The target was the sigma factor-like helix-turn-helix DNA-binding protein from Catenibacterium.

Target sequence: MTTDEVREYLKSYKIYKDRIEYIDNKVLNVHSIQYNKVIGRTSEPKSQNDYIMMKEECKKEMENIRNTINRVTTLKYRMALYYRYVDGLTEYDIADIMGMALRTIQRYEYKGIEELANILE

Starting nanobody sequence: QVQLVESGGGLVQPGGSLRLSCVDSRSLSGVTAPNWYRQAPGKERELVAALFLDGEANYADSVKGRFTISRDNAKNTVYLQMRDLKPEDTAVYYCNLYDKRLKRAYPWGQGTQVTVSS

Predicted starting complex, target first:
Amino acid sequence: MTTDEVREYLKSYKIYKDRIEYIDNKVLNVHSIQYNKVIGRTSEPKSQNDYIMMKEECKKEMENIRNTINRVTTLKYRMALYYRYVDGLTEYDIADIMGMALRTIQRYEYKGIEELANILE
Amino acid sequence: QVQLVESGGGLVQPGGSLRLSCVDSRSLSGVTAPNWYRQAPGKERELVAALFLDGEANYADSVKGRFTISRDNAKNTVYLQMRDLKPEDTAVYYCNLYDKRLKRAYPWGQGTQVTVSS
Repeated sequence: MTTDEVREYLKSYKIYKDRIEYIDNKVLNVHSIQYNKVIGRTSEPKSQNDYIMMKEECKKEMENIRNTINRVTTLKYRMALYYRYVDGLTEYDIADIMGMALRTIQRYEYKGIEELANILE
Repeated sequence: QVQLVESGGGLVQPGGSLRLSCVDSRSLSGVTAPNWYRQAPGKERELVAALFLDGEANYADSVKGRFTISRDNAKNTVYLQMRDLKPEDTAVYYCNLYDKRLKRAYPWGQGTQVTVSS
């Protein structure tokens, strides 16, 4: 994979996390008439089981992304990626956590992504 | 400003165990990311273990399977449990905490010496 493709893959962690939150809200808030009006004989409204399955799929993909980050062999690169893409911290927060300059954290992220690009071919 | 105090170091034989403690004088559970570092004589300070905000732990390859980072929020304490200690684990060990709410890291403490020697 390219480094840009790897970066987009890691960014998807937040997308799956946000999707789970949306599904939770939709399940709690789906009592609208529009949901009931989709009663077509061949078109079924989404069930609670459908939402549960969609959430489990998102959780599986999030686990895959975490496992992918854990394949980075250099600890400081792995930590920078984990903080950035899983914990959702800013590069400034990560720099403070690790006691490094901002440019050093950016280099760690790039090096970690580069390792993954070589692995994920 | 709150300061961290490391303790629990000492002299131990190869294969032995120690548990290091790092006491946080304020309750900052859920908003801190504790790490352990070590510095051997003549070497740079190196990251040993991290406890992420989601509760996942990560370790340097040299200590994986032998060291465990944990925290006890009721005691405001972060631990590093070290097992199967080796001479190359000899170092001064430091804990580090980042306070996400205050957007700052704690100052480095004096550390605690671990010496693995027969």

All structures and binding outcomes described here were predicted by computation, and none was measured.

## Variant 1: p.Lys100Gln

The mutation p.Lys100Gln removed a positive charge from the nanobody's CDR3 (residues are numbered sequentially along each chain). The starting design had no reliably modelled pose, so Lys100 had no known partners. The variant was predicted to bind about as tightly as the start, which remained the running best. Gln100 only grazed target Leu89, suggesting a peripheral position.

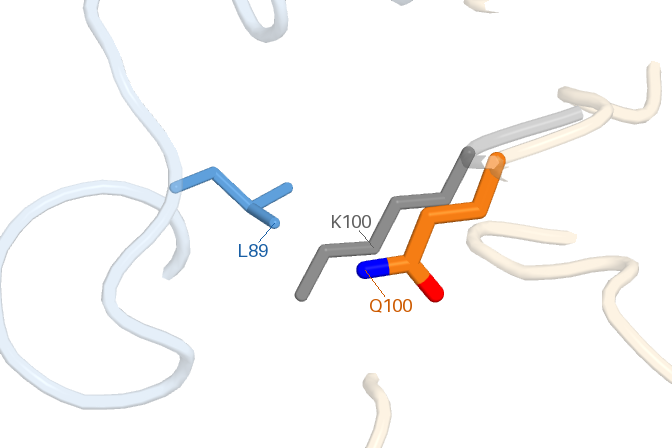
The site of p.Lys100Gln near target Leu89, with the old side chain gray, the new one orange and target residues blue. Throughout, dashed lines are the polar contacts of just the one model drawn; the discussion ignores those that don't recur across predictions.

## Variant 2: p.Asn96Pro

At the base of CDR3, p.Asn96Pro replaced an asparagine whose contacts were unknown. Relative to the running best, it was predicted to disfavor complex formation and was discarded. The pose remained uncertain. Proline restricts the backbone and cannot donate a hydrogen bond, either of which might have mattered.

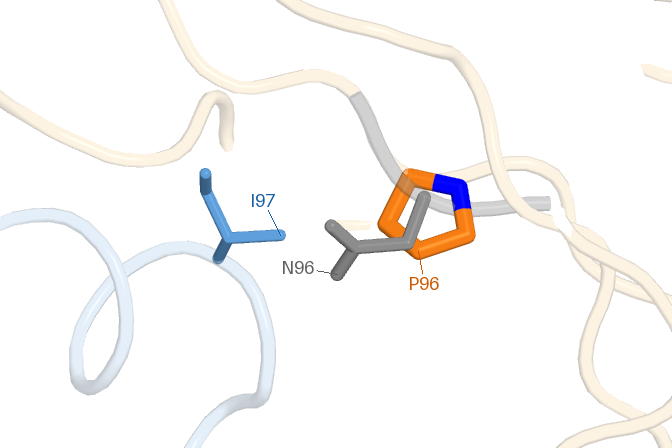
The site of p.Asn96Pro, with target Ile97.

## Variant 3: p.Lys103Asn

Another CDR3 lysine without assignable contacts was made neutral by p.Lys103Asn. With this mutation, the nanobody was expected to be neither a tighter nor a weaker binder, and Lys103 stayed. No dependable pose emerged, but the charge appeared to contribute little at this stage.

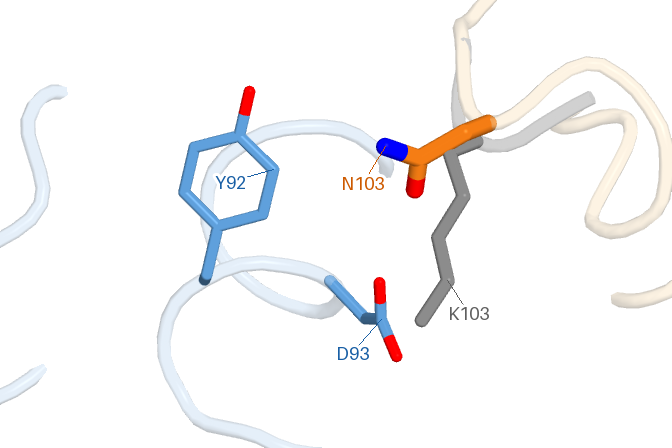
The site of p.Lys103Asn, with target Tyr92 and Asp93.

## Variant 4: p.Asn58Trp

In CDR2, p.Asn58Trp exchanged a small amide, its partners still undefined, for a large aromatic ring. The variant was predicted to be worse than the running best and was dropped. Its placement was also uncertain, so crowding by the ring was only a possible explanation.

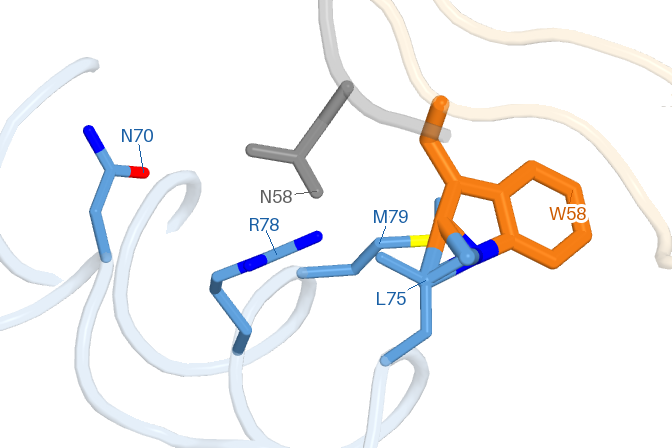
The site of p.Asn58Trp, with target Asn70, Leu75, Arg78 and Met79.

## Variant 5: p.Ala33Val and p.Tyr98Leu

This variant combined p.Ala33Val in CDR1 with p.Tyr98Leu in CDR3. Neither original residue had established contacts. The pair was predicted to bind the target more loosely and was not kept. Without a credible pose, the added bulk at 33 could not be separated from the lost ring at 98.

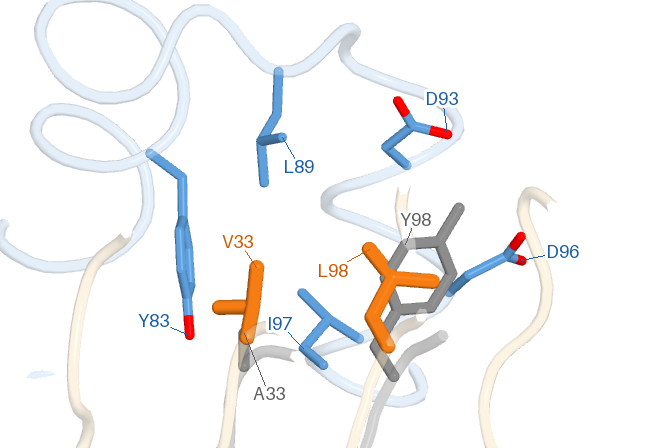
The sites of p.Ala33Val and p.Tyr98Leu, with target Tyr83, Leu89, Asp93, Asp96 and Ile97.

## Variant 6: p.Tyr98Ser

The same tyrosine, still without known partners, was shortened by p.Tyr98Ser. This change was computed to disfavor complex formation, so the running best stood. Ser98 could not be placed reliably, but the result suggested that a hydroxyl group was no substitute for the ring.

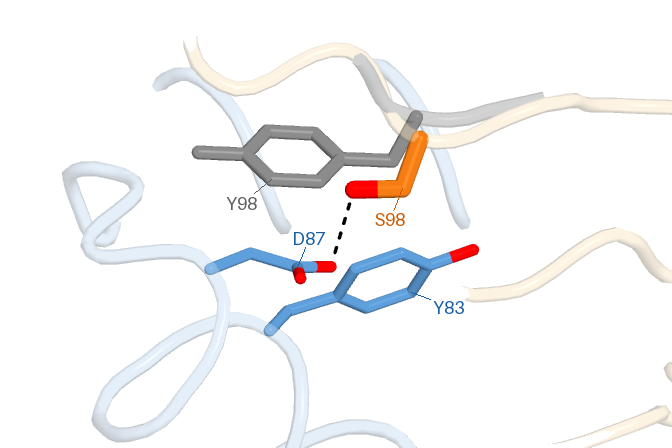
The site of p.Tyr98Ser near target Tyr83 and Asp87, with the old binder laid onto the new pose.

## Variant 7: p.Tyr98Gln

Next, p.Tyr98Gln put a flexible amide in place of that tyrosine. Once it was introduced, the nanobody became a weaker binder in the prediction, and Tyr98 was retained. The pose was again unresolved. Leucine, serine and glutamine all lack a broad, flat surface, which may have been what this position needed.

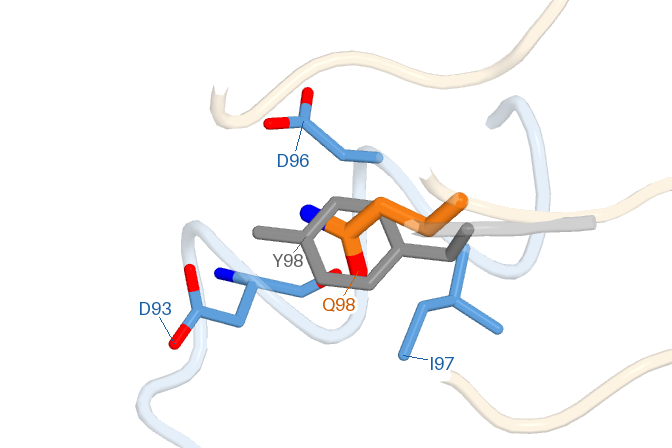
The site of p.Tyr98Gln, with target Asp93, Asp96 and Ile97.

## Variant 8: p.Phe52Met and p.Lys103Arg

Here p.Phe52Met in CDR2 accompanied p.Lys103Arg in CDR3, both at positions with undetermined contacts. The variant was predicted to be better and became the running best.

The complex now had a credible pose, in which Met52 lay against Tyr82 and Val86 on a target helix and Arg103 just reached target Asp96. Flexible methionine may have fitted the helix more easily than rigid phenylalanine, although neither mutation had been tested alone.

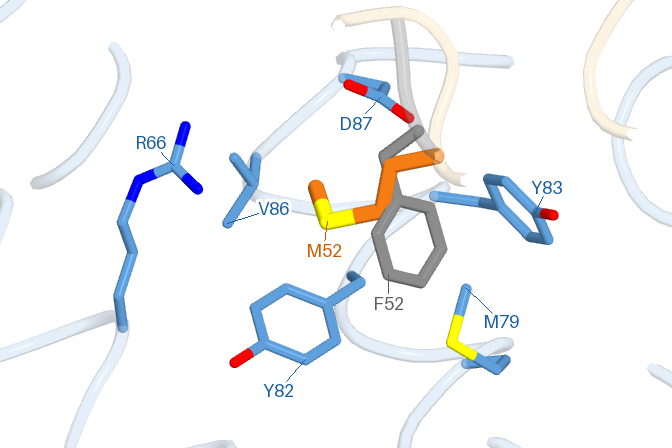
The site of p.Phe52Met, with target residues including Tyr82, Tyr83 and Val86.

## Variant 9: p.Leu53Phe and p.Asn58Ser

Both p.Leu53Phe and p.Asn58Ser altered CDR2. Leu53 had touched target Asp87 and Leu89, and its backbone had hydrogen-bonded to Asp87. Asn58 had hydrogen-bonded to target Arg78 and rested against Met79 and Tyr82. The variant was predicted to bind about as well as the running best and was not adopted.

The pose shifted. Phe53 kept only its packing against Asp87, and Ser58 only the bond to Arg78. Binder Ala33 lost its contacts, while Tyr98 reached target Leu89. Among like charges, binder Asp54 moved away from target Asp87, but binder Lys100 approached target Lys17. These changes apparently balanced.

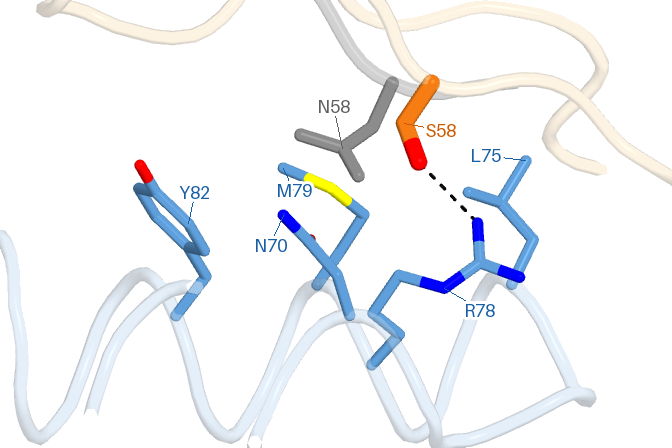
The site of p.Asn58Ser, with target residues including Arg78, Met79 and Tyr82.

## Variant 10: p.Ala33Pro and p.Asn35Asp

In CDR1, p.Ala33Pro was paired with p.Asn35Asp. Ala33 had nestled against target Tyr83 and Ile97, and Asn35 had hydrogen-bonded to the backbone of Ile97. Together the mutations were predicted to disfavor complex formation strongly, and both were discarded.

The pose was no longer dependable. Proline may have distorted the loop, or aspartate may have placed a charge where a hydrogen-bond donor was needed.

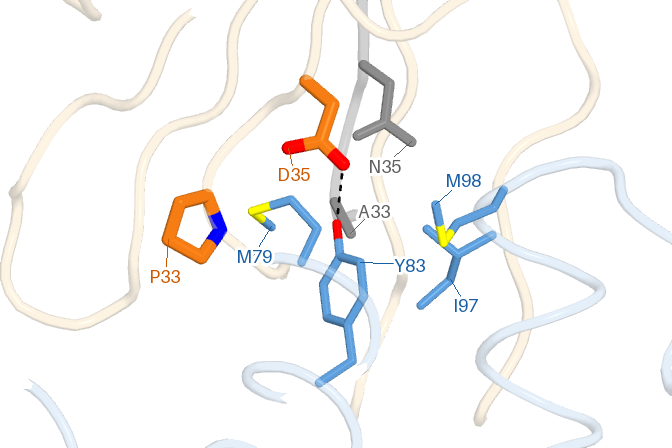
The sites of p.Ala33Pro and p.Asn35Asp, with target Met79, Tyr83, Ile97 and Met98.

## Variant 11: p.Tyr59Met

The mutation p.Tyr59Met changed a CDR2 residue whose backbone had hydrogen-bonded to target Arg78. It made the nanobody a weaker predicted binder and was dropped. The model no longer settled on a pose. Methionine could offer the same backbone bond, so the contacts did not explain the loss; the ring may have supported the nanobody's local structure.

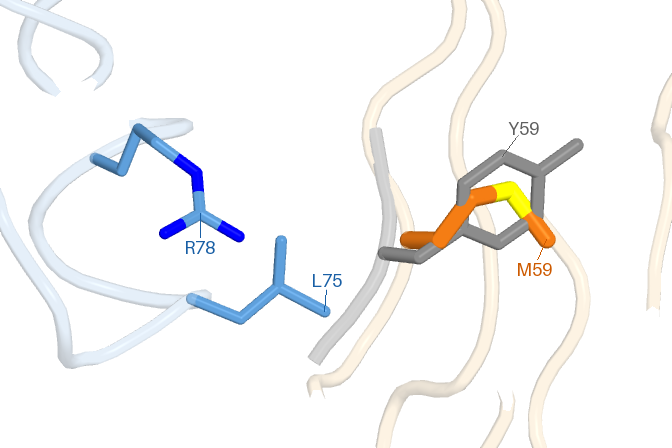
The site of p.Tyr59Met, with target Leu75 and Arg78.

## Variant 12: p.Tyr98Asp

In the running best, Tyr98 lay against target Asp96 and Ile97, and p.Tyr98Asp replaced it with a short acid. The variant was predicted to be far worse and was discarded. No reliable pose survived. Besides removing the ring, the mutation probably brought a negative charge close to target Asp93 and Asp96.

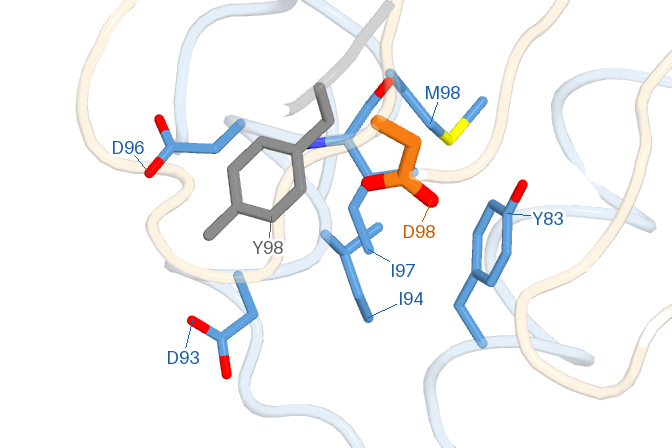
The site of p.Tyr98Asp near target Asp93, Asp96 and Ile97, with the variant laid onto the earlier design's pose.

## Variant 13: p.Asn58Glu

With p.Asn58Glu, a longer, charged side chain replaced the amide that had bonded to target Arg78 and touched Met79 and Tyr82. The variant was predicted to bind more loosely, so Asn58 stayed.

Although glutamate might have paired with Arg78, the pose became uncertain. Tryptophan had also fared poorly, whereas serine was tolerated alongside p.Leu53Phe, suggesting a site suited to small, neutral, polar residues.

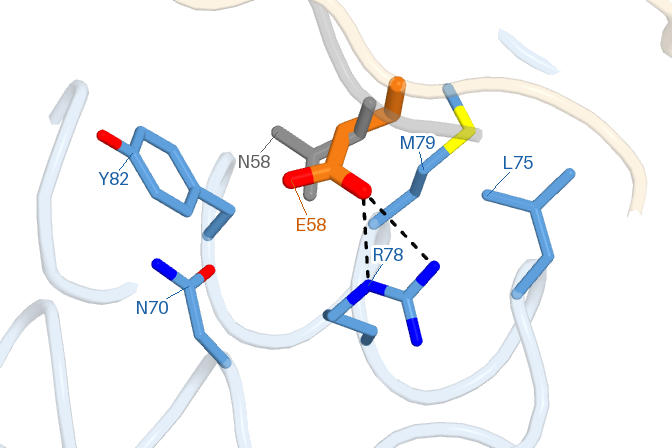
The site of p.Asn58Glu, with target residues including Arg78, Met79 and Tyr82.

## Variant 14: p.Tyr98Trp

The mutation p.Tyr98Trp enlarged the ring that lay against target Asp96 and Ile97. Relative to the running best, it was predicted to favor complex formation, and it was carried forward.

Trp98 kept those contacts, extended to target Leu89 and Asp93, and hydrogen-bonded to Asp96. An indole offers both a broad surface and an NH donor, which plausibly suited this mixed hydrophobic and acidic patch. That reading also fitted the losses with every nonaromatic replacement.

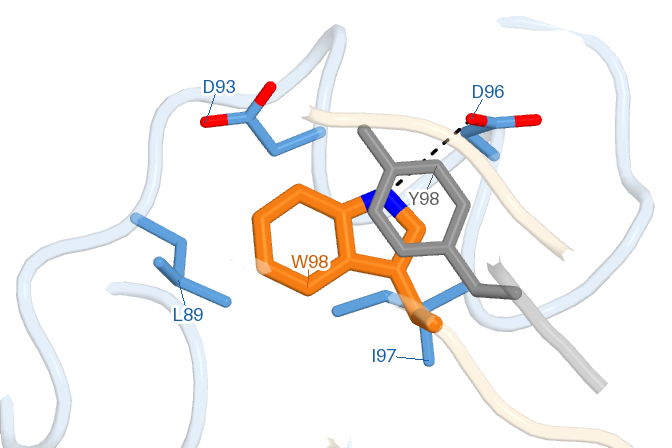
The site of p.Tyr98Trp, with target Leu89, Asp93, Asp96 and Ile97.

## Variant 15: p.Leu53Tyr

Leu53, in contact with target Asp87 and Leu89 and bonded to Asp87 through its backbone, was replaced in p.Leu53Tyr. The nanobody became a weaker binder in the prediction, and leucine was retained.

Tyr53 still touched Asp87 but lost the hydrogen bond and Leu89, as Phe53 had. Framework residues Tyr37 and Leu47 also lost contacts with target Met98 and Met79, respectively, although binder Asn58 gained one with Met79. A ring here seemed to unsettle CDR2, a cost that the shifted pose of variant 9 may have offset.

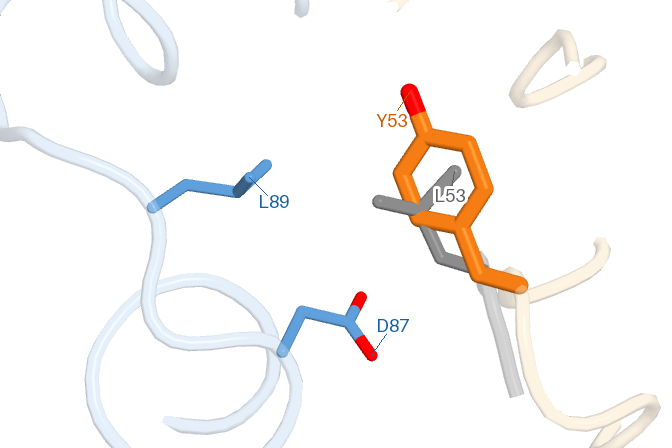
The site of p.Leu53Tyr, with target Asp87 and Leu89.

## Variant 16: p.Met52Leu

By this stage, Met52 rested on target Met79, Tyr82 and Tyr83, and p.Met52Leu substituted a branched side chain of similar size. The variant was predicted to be about equivalent to the running best, which kept Met52.

Leu52 touched the same residues, suggesting that either aliphatic side chain could serve. The backbone of binder Leu51 gained a hydrogen bond to target Tyr83. Binder Asp54 left target Tyr82 and Asp87 and, along with Glu56, formed salt bridges with target Arg66, without evident net benefit.

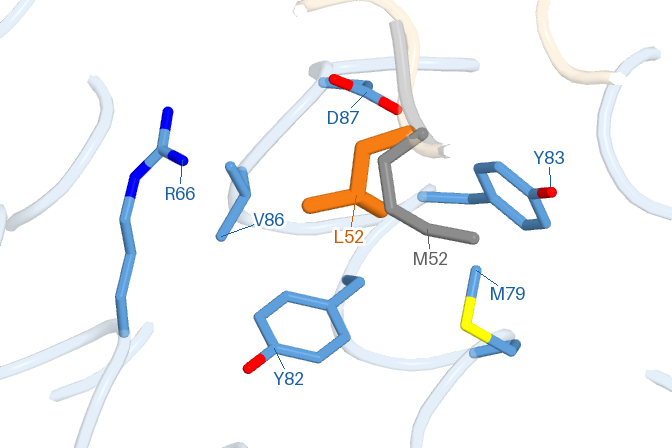
The site of p.Met52Leu, with target residues including Met79, Tyr82 and Tyr83.

## Variant 17: p.Leu51Glu

In CDR2, p.Leu51Glu put an acid in place of a leucine that had only brushed target Tyr83. The variant was predicted to bind much more tightly and became the running best.

The Glu51 backbone hydrogen-bonded to Tyr83. Binder Tyr37 gained contact with target Met100, and Leu47 with target Lys76. Met52 moved from target Met79 and Tyr83 toward Val86, while Asp54 lost its bond to target Tyr82. These contacts did not readily explain so large a gain, since the same backbone bond had appeared in variant 16. Glutamate may have acted indirectly, by changing how CDR2 was seated.

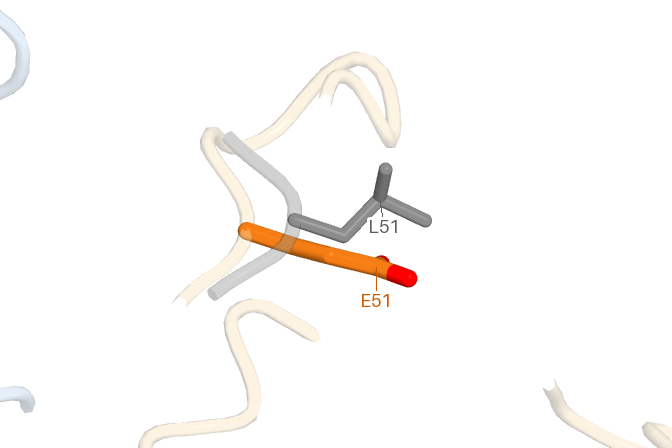
The site of p.Leu51Glu, where no target residue was close enough to be drawn.

## Variant 18: p.Arg103Lys

Arg103 now formed a salt bridge with target Asp93, and p.Arg103Lys restored the original lysine. The mutation was predicted to leave complex formation essentially unaffected, so arginine stayed.

Lys103 kept the salt bridge and also lay against Asp93, suggesting that either basic residue sufficed. This pointed to p.Phe52Met as the more useful part of variant 8, although the background had since changed.

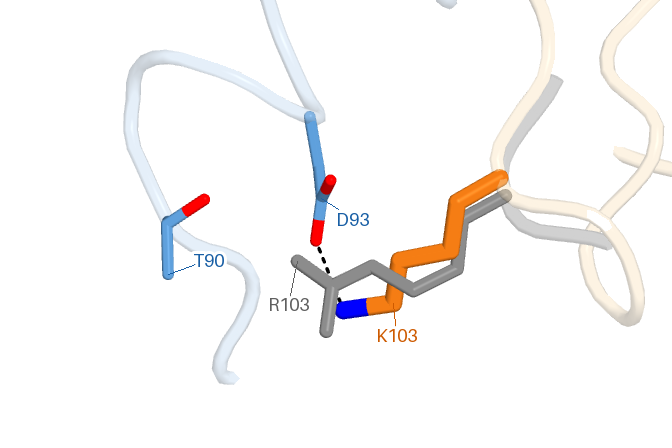
The site of p.Arg103Lys, with target Thr90 and Asp93.

## What the predictions favored

The best design overall was variant 17, carrying p.Leu51Glu, p.Phe52Met, p.Tyr98Trp and p.Lys103Arg. It had a confidently modelled interface and was predicted to bind far better than the start.

Final nanobody sequence: QVQLVESGGGLVQPGGSLRLSCVDSRSLSGVTAPNWYRQAPGKERELVAAEMLDGEANYADSVKGRFTISRDNAKNTVYLQMRDLKPEDTAVYYCNLWDKRLRRAYPWGQGTQVTVSS

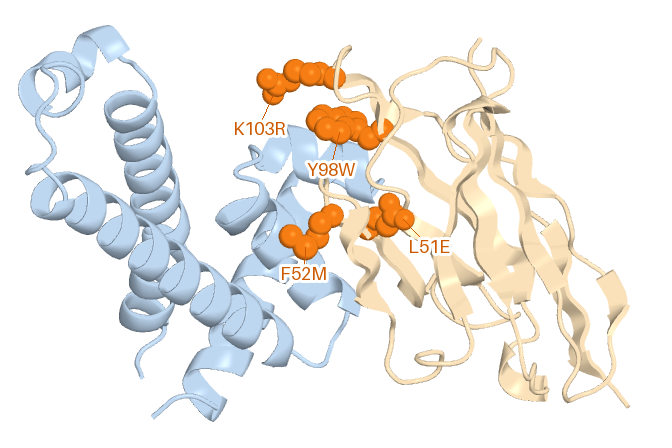
The final complex, with the target pale blue, the binder pale orange and the side chains that differ from the start as orange spheres.

The modelled interface was largely helical on the target side. Along the target stretch from Arg78 to Asp87, the predictions favored a medium-sized aliphatic residue at binder position 52, leucine at 53 and a small, neutral, polar residue at 58. They also favored glutamate at 51 and tyrosine at 59, although both bonded to the target only through their backbones.

The target patch of Asp93, Asp96 and Ile97 was best served by a large aromatic hydrogen-bond donor at binder position 98, with arginine or lysine acceptable at 103. Binder Ala33, Asn35 and Asn96 completed the contacts around target Tyr83 and Ile97. Binder Asp54 and Glu56 paired with target Arg66, and framework residues Tyr37, Leu47, Ala60 and Trp108 added contacts, but none of these acidic or framework positions was varied.

The predictions argued against nonaromatic residues at 98, especially aspartate, and against tryptophan or glutamate at 58, tyrosine at 53, methionine at 59 and proline at 96. Proline at 33 combined with aspartate at 35 was also strongly disfavored.